Engineer: Which surface of the target does the binder cover?

Analyst: The target is a MoaB/Mog domain-containing protein from Thermocladium, and the binder lies across two helices and the strand and loops beside them. Every structure and binding verdict here comes from computation, not measurement.

Engineer: The target sequence is: MFKPSHESPRVEPVFGILIISDSRFRQYLNEGNYGDESGSAAMELLHGVGRTYNPVLVPNNPDSIRGAIATLQSMGANVIITIGGTGVGKRDITVDVVGKLCDKRVDGFGEAFRRLSEAELGPHAFMSRACACVVGDSIIFCLPGSPGAVKLAINSLIKPVILHLLGELIR

The starting design, a 68-residue minibinder, is: MSEEEKALKRKLITDISVAAAIKAFFTDSKEKKERYRNILKEMVEYDEDLTLVTLEELREIKSKLEKE

Modelled complex:
Amino acid sequence: MFKPSHESPRVEPVFGILIISDSRFRQYLNEGNYGDESGSAAMELLHGVGRTYNPVLVPNNPDSIRGAIATLQSMGANVIITIGGTGVGKRDITVDVVGKLCDKRVDGFGEAFRRLSEAELGPHAFMSRACACVVGDSIIFCLPGSPGAVKLAINSLIKPVILHLLGELIR
Amino acid sequence: MSEEEKALKRKLITDISVAAAIKAFFTDSKEKKERYRNILKEMVEYDEDLTLVTLEELREIKSKLEKE
């Protein structure tokens, strides 16, 4: 979808990618690597859109999630994409942690994401708590862990609007 | 140990873990990646048993990471 960039202040996107998974964190510690299909998909899709840091992996720990977000912000990330922890399980804490940091909820993102997800998931789409929040000078998108969900969010929602959205944050 | 000391240790462990994770994933050095991964393993052990490490030792680890 086209939107003329001269209508909003231009802000260069700087992407942080935060993967939240106890099982992948344990795998990384034990084996020196982990299965990073979703983070790799995000890197590929964001190529050419803006500077993108390598994905960072943390466990499902509130302090680790908060600390990683703060560190990415201090490095200049104004768009942070979290991957994992958006369900309704006991260990799905990402949305709750980010929600406590949230200055402004961008409810339209989660609504649009769930509507688009219905094509693949049917009624199961409502079980995702995927969301977007303005935190300080950054927008944080909390996405489900699957590569399909990451691709859907980035291609259909984030990439089309991110330059305009960032311009609106600093107005 | 006191609840205050436990809280201080846990905060340092978290700070070190976040810093080490970021450094591990951003560096091209295989030697540094392995060192940061070993730091992460140590932090998991200390978080499971806070008596394995002192506040001074944690502060030293954090300071060393910050100088890199």
């Amino acid at each position: 979808m086209f939107k003329p960039s001269h209508e909003s202040p231009r802000v260069e996107p700087v992407f942080g990618i935060l993967i939240i998974s106890d099982s992948r964190f344990r795998q990384y510690l034990n084996e020196g690597n982990y299965g990073d299909e979703s983070g790799s998909a995000a890197m590929e899709l964001l190529h050419g859109v803006g500077r993108t840091y390598n994905p960072v992996l943390v466990p499902n720990n509130p302090d680790s999630i908060r600390g990683a977000i703060a560190t990415l912000q201090s490095m200049g990330a104004n768009v942070i994409i979290t991957i994992g922890g958006t369900g309704v399980g006991k260990r799905d804490i990402t949305v709750d942690v980010v929600g406590k940091l949230c200055d402004k909820r961008v409810d339209g993102f989660g609504e649009a994401f769930r509507r688009l997800s219905e094509a693949e998931l049917g009624p199961h789409a409502f079980m995702s708590r995927a969301c977007a929040c303005v935190v300080g000078d950054s927008i944080i998108f909390c996405l489900p862990g699957s590569p399909g969900a990451v691709k859907l969010a980035i291609n259909s929602l984030i990439k089309p609007v991110i330059l305009h959205l960032l311009g609106e944050l600093i107005r | 140990m006191s609840e205050e000391e436990k809280a201080l240790k846990r905060k340092l462990i978290t700070d070190i873990s976040v810093a080490a994770a970021i450094k591990a994933f951003f560096t091209d050095s295989k030697e540094k990646k392995e060192r940061y991964r070993n730091i992460l393993k140590e932090m998991v052990e200390y978080d499971e048993d806070l008596t394995l490490v002192t506040l001074e030792e944690l502060r030293e680890i954090k300071s060393k990471l910050e100088k890199e």

That is our template until something beats it. In binder helix 1, V18 meets target S64, G67 and A68. Binder F25 lies against target Y28, Y34, V56 and L57, with a backbone hydrogen bond to N54. Is V18I with F25K likely to gain or lose affinity?

Analyst: Likely neither; predicted affinity holds. I18 keeps target G67 and A68, while K25 keeps the backbone bond and hydrogen-bonds to target Y34. The ring seems dispensable, though the swaps could offset each other.

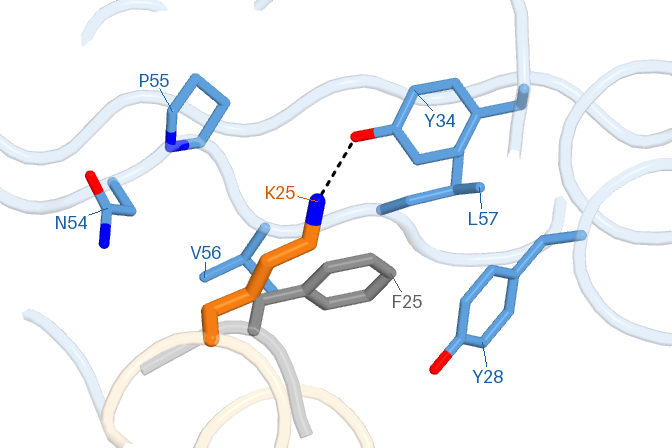
F25K near target Y28, Y34, N54 and V56, with the old side chain gray, the new one orange and target residues blue. Each close-up shows one of several predicted models, with close polar atoms joined by dashes; the discussion ignores those that don't recur across predictions.

Engineer: R37, in binder helix 2, rests against target Y28, L29 and G32 and hydrogen-bonds to L29's backbone. Is R37E an improvement?

Analyst: No, it's predicted to be a big step backward, with no reliable docking. Glutamate is shorter and cannot donate that hydrogen bond, which may explain it.

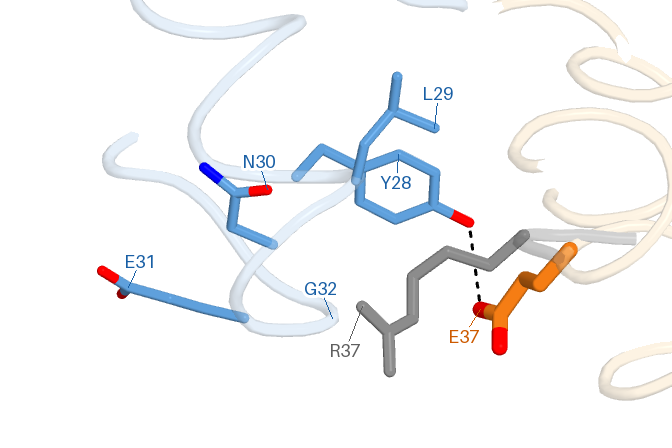
R37E beside target Y28, L29 and G32.

Engineer: Back to binder V18, against target S64, G67 and A68. Predict what V18D does to engagement.

Analyst: Probably much weaker engagement. D18 hydrogen-bonds to target S64 but sits near target D63, and the like charges presumably repel.

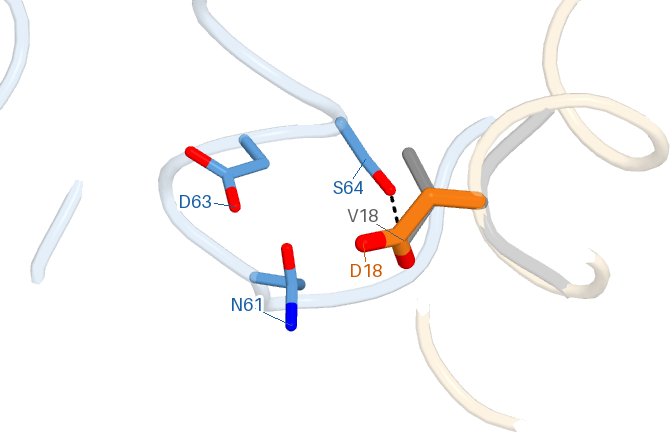
V18D near target N61, D63 and S64, with the old binder laid onto the new pose.

Engineer: Thinking about R37K, at the arginine bonded to target L29. Worth it?

Analyst: Probably not; binding is predicted to fall sharply, and the pose becomes uncertain. Lysine keeps the charge, so arginine's reach and flat, hydrogen-bonding tip seem to matter.

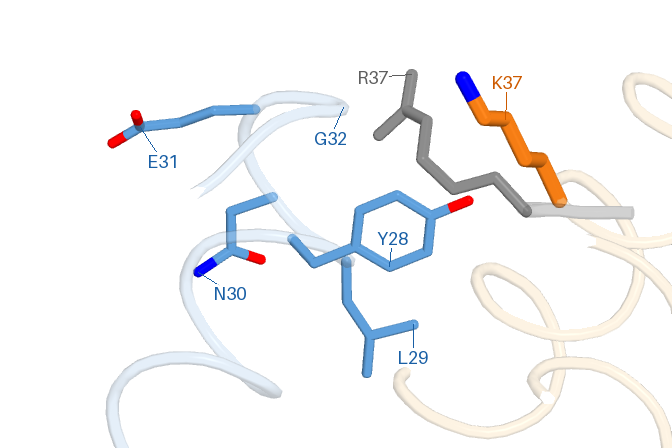
R37K beside target Y28, L29 and G32.

Engineer: Binder A24 grazes target Y28, and binder F25 contacts Y28, Y34, V56 and L57. Would A24L with F25Y gain or lose affinity?

Analyst: Likely to lose a great deal, with no dependable placement predicted. The added bulk may crowd the interface, but neither swap can be blamed individually.

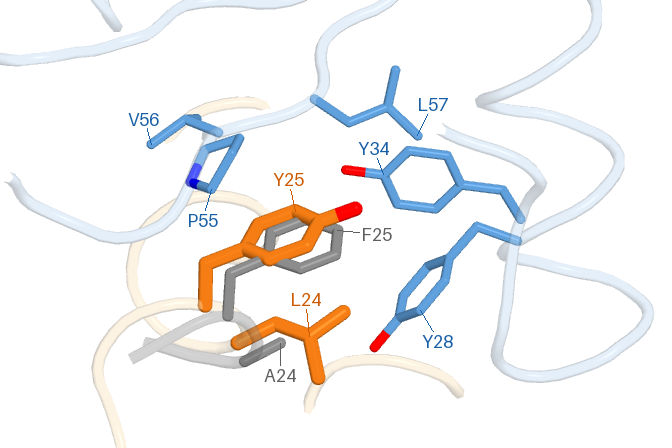
F25Y and A24L near target Y28, Y34, V56 and L57.

Engineer: Does R37Q, replacing the arginine over target Y28 and L29, improve on the template?

Analyst: No, it's a large predicted setback, and the complex is unresolved. Glutamine can donate hydrogen bonds, but it is neutral and perhaps too short.

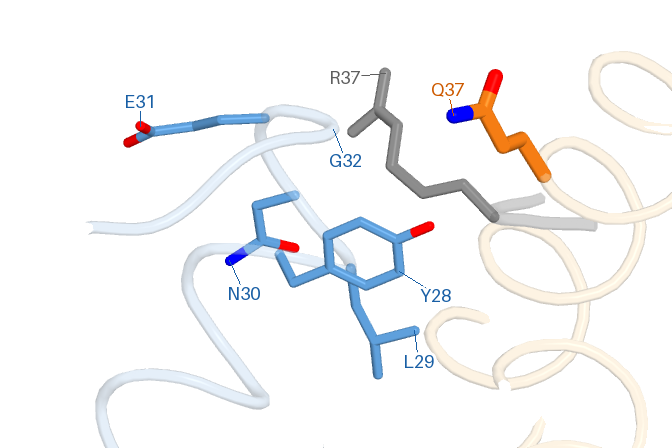
R37Q beside target Y28, L29 and G32.

Engineer: Predict the consequence of R37F, putting a ring where arginine meets target Y28, L29 and G32.

Analyst: Probably far weaker engagement, without a trustworthy pose. A ring offers packing surface but no donor for target L29's backbone, a plausible cost.

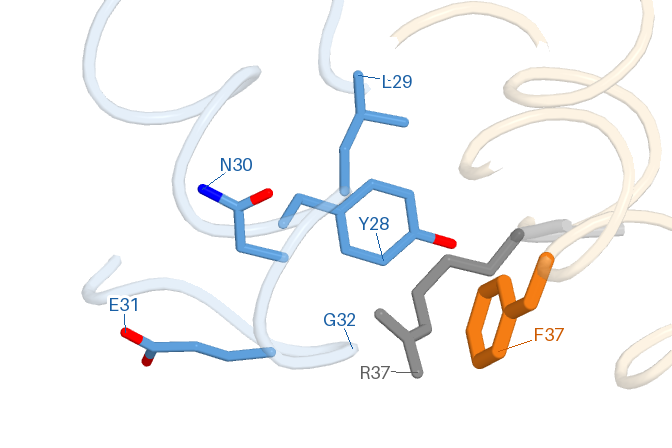
R37F beside target Y28, L29 and G32.

Engineer: I22, in binder helix 1, nestles against target V56, T71 and M75. Is I22E worth it?

Analyst: Probably not; a steep drop in binding is predicted. E22 hydrogen-bonds to target T71 but gives up V56 and M75, and binder F25 loses its bond to target N54. This largely nonpolar patch probably resists burying a charge.

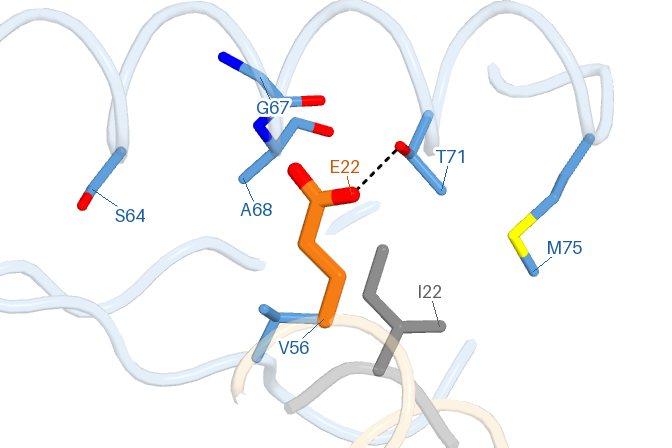
I22E near target V56, A68, T71 and M75.

Engineer: K33, in binder helix 2, only brushes target Y28. Assess K33I for affinity.

Analyst: A heavy loss is predicted. I33 brushes the same tyrosine, so the contacts don't explain it.

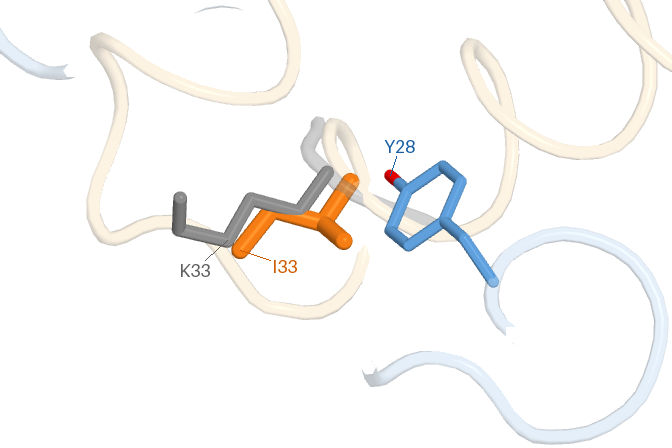
K33I beside target Y28.

Engineer: T14, in binder helix 1, leans on target D63. Is T14S an improvement?

Analyst: No, it's predicted to be on par, so the template stays. S14 skims target N61, D63 and S64, suggesting threonine's methyl adds little. Binder K41 also loses its hydrogen bond to target L29, at no apparent cost.

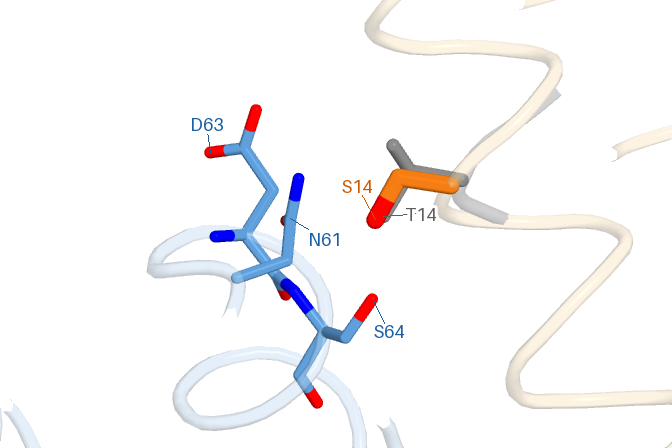
T14S near target N61, D63 and S64.

Engineer: L40, in binder helix 2, sits against target L29. What would L40E do to engagement?

Analyst: Probably weaken it greatly; the prediction finds no convincing arrangement. Leucine against leucine is a hydrophobic contact, which a carboxylate likely cannot replace.

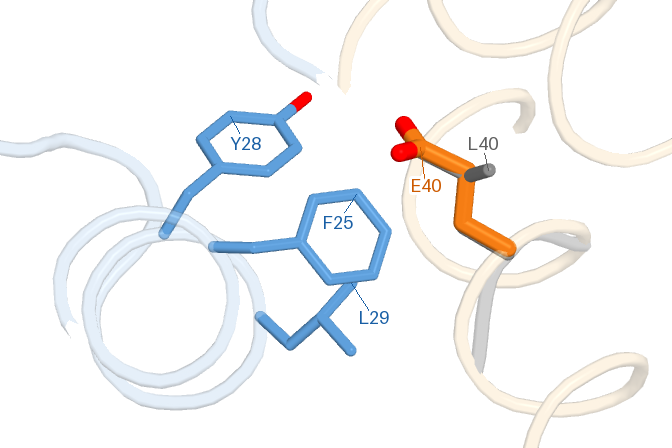
L40E near target F25, Y28 and L29, with the variant laid onto the earlier design's pose.

Engineer: Thinking about R37Y, in place of the arginine lying along target Y28, L29 and G32. Worth it?

Analyst: Probably not; predicted binding plunges, and the docking is doubtful. Even a ring with a hydroxyl apparently cannot reproduce arginine's combination of shape, charge and hydrogen bonding.

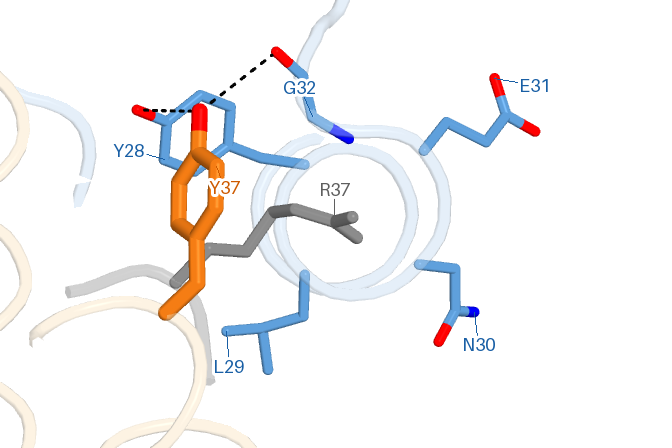
R37Y beside target Y28, L29 and G32.

Engineer: K41, in binder helix 2, touches target L29 and hydrogen-bonds to its backbone. Is K41D likely to gain or lose affinity?

Analyst: Likely to lose substantially, with no settled pose predicted. The T14S variant manages without that bond, so I suspect lost packing, or a negative charge near the backbone carbonyls ending the target's helix.

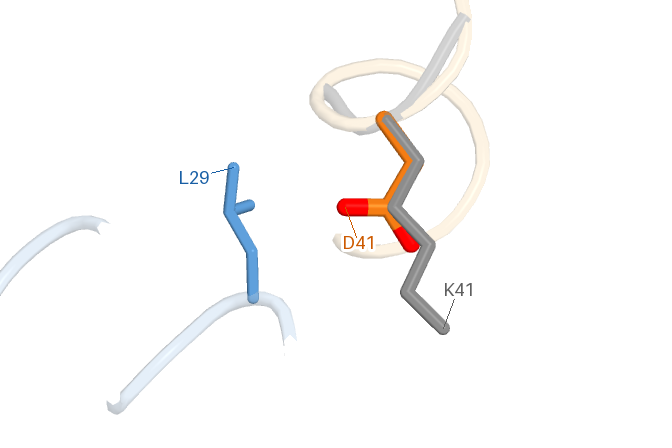
K41D beside target L29, with the variant laid onto the earlier design's pose.

Engineer: F26, in binder helix 1, presses on target Y53, N54, V56 and M75. Is F26V an improvement over the template?

Analyst: Yes, a predicted improvement, and it becomes the template. V26 only grazes target N54, V56 and M75, while binder L40 gains target F25 and binder K41 loses its hydrogen bond. Removing the ring may let the binder seat better.

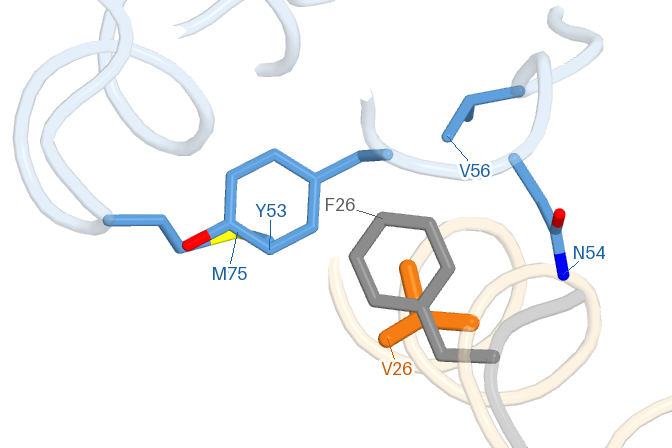
F26V near target Y53, N54, V56 and M75.

Engineer: In this template, binder I22 contacts target V56, A68, T71 and M75. Predict the consequence of I22F.

Analyst: Probably stronger engagement, so it carries forward. F22 keeps those partners and reaches target L72, and binder K41 regains its bond. The larger hydrophobic side chain seems to fill the patch that disfavors glutamate.

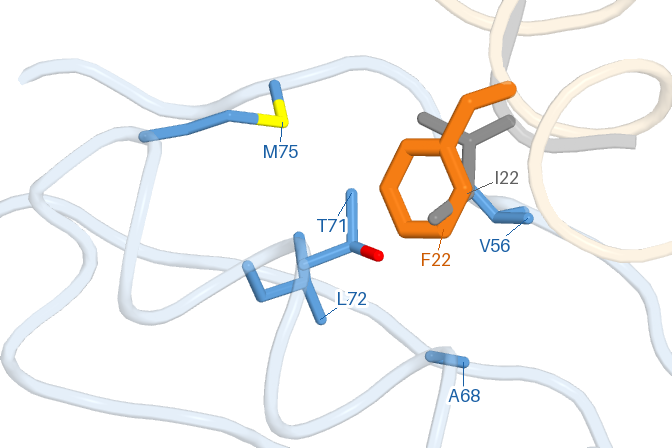
I22F near target V56, A68, T71, L72 and M75.

Engineer: Binder F25 still meets target Y28, Y34, V56 and L57, with its backbone bonded to N54. Binder V26 lightly touches target Y53, N54 and M75. Are F25A and V26Q together worth it?

Analyst: Probably, yes. A gain in binding is predicted, and both enter the template. A25 retains target V56 and the backbone bond. Q26 lies against target N54 and hydrogen-bonds to its backbone, while binder K41's bond goes again. A small residue beside a polar one may suit this loop, but their contributions can't be separated.

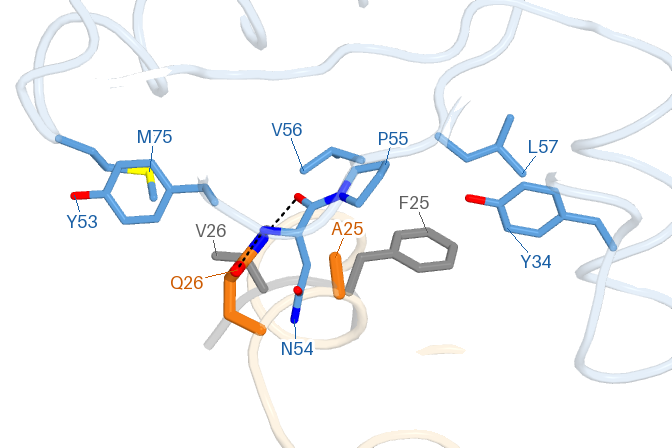
F25A and V26Q near target Y34, Y53, N54 and V56.

Engineer: Which design comes out best overall?

Analyst: That one, carrying I22F, F25A and Q26, reached through F26V. It is predicted to bind far better than the start, with a confidently modelled interface.

Its sequence is: MSEEEKALKRKLITDISVAAAFKAAQTDSKEKKERYRNILKEMVEYDEDLTLVTLEELREIKSKLEKE

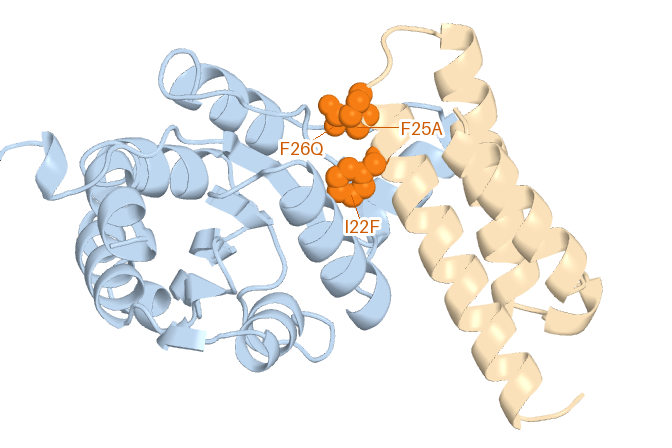
The whole final complex, target pale blue and binder pale orange, with side chains that differ from the start as orange spheres.

Engineer: So what does this target want from a binder?

Analyst: The predictions favor two anchors. Binder helix 2 grips the region around target L29, using arginine at 37, hydrophobic leucine at 40 and lysine at 41. No replacement tried for R37 is tolerated. Binder helix 1 places a large hydrophobe, F22, among target V56, A68, T71, L72 and M75. Next to it, small A25 and polar Q26 are favored as a pair, both hydrogen-bonding to target N54. Binder position 18 suits a branched nonpolar residue, and 14 accepts threonine or serine.

The predictions disfavor acidic residues at binder positions 18, 22, 37, 40 and 41, added bulk at 24 and 25 together, and isoleucine in place of K33. They also prefer valine to phenylalanine at 26, so extra contact helps only where it seems to fit.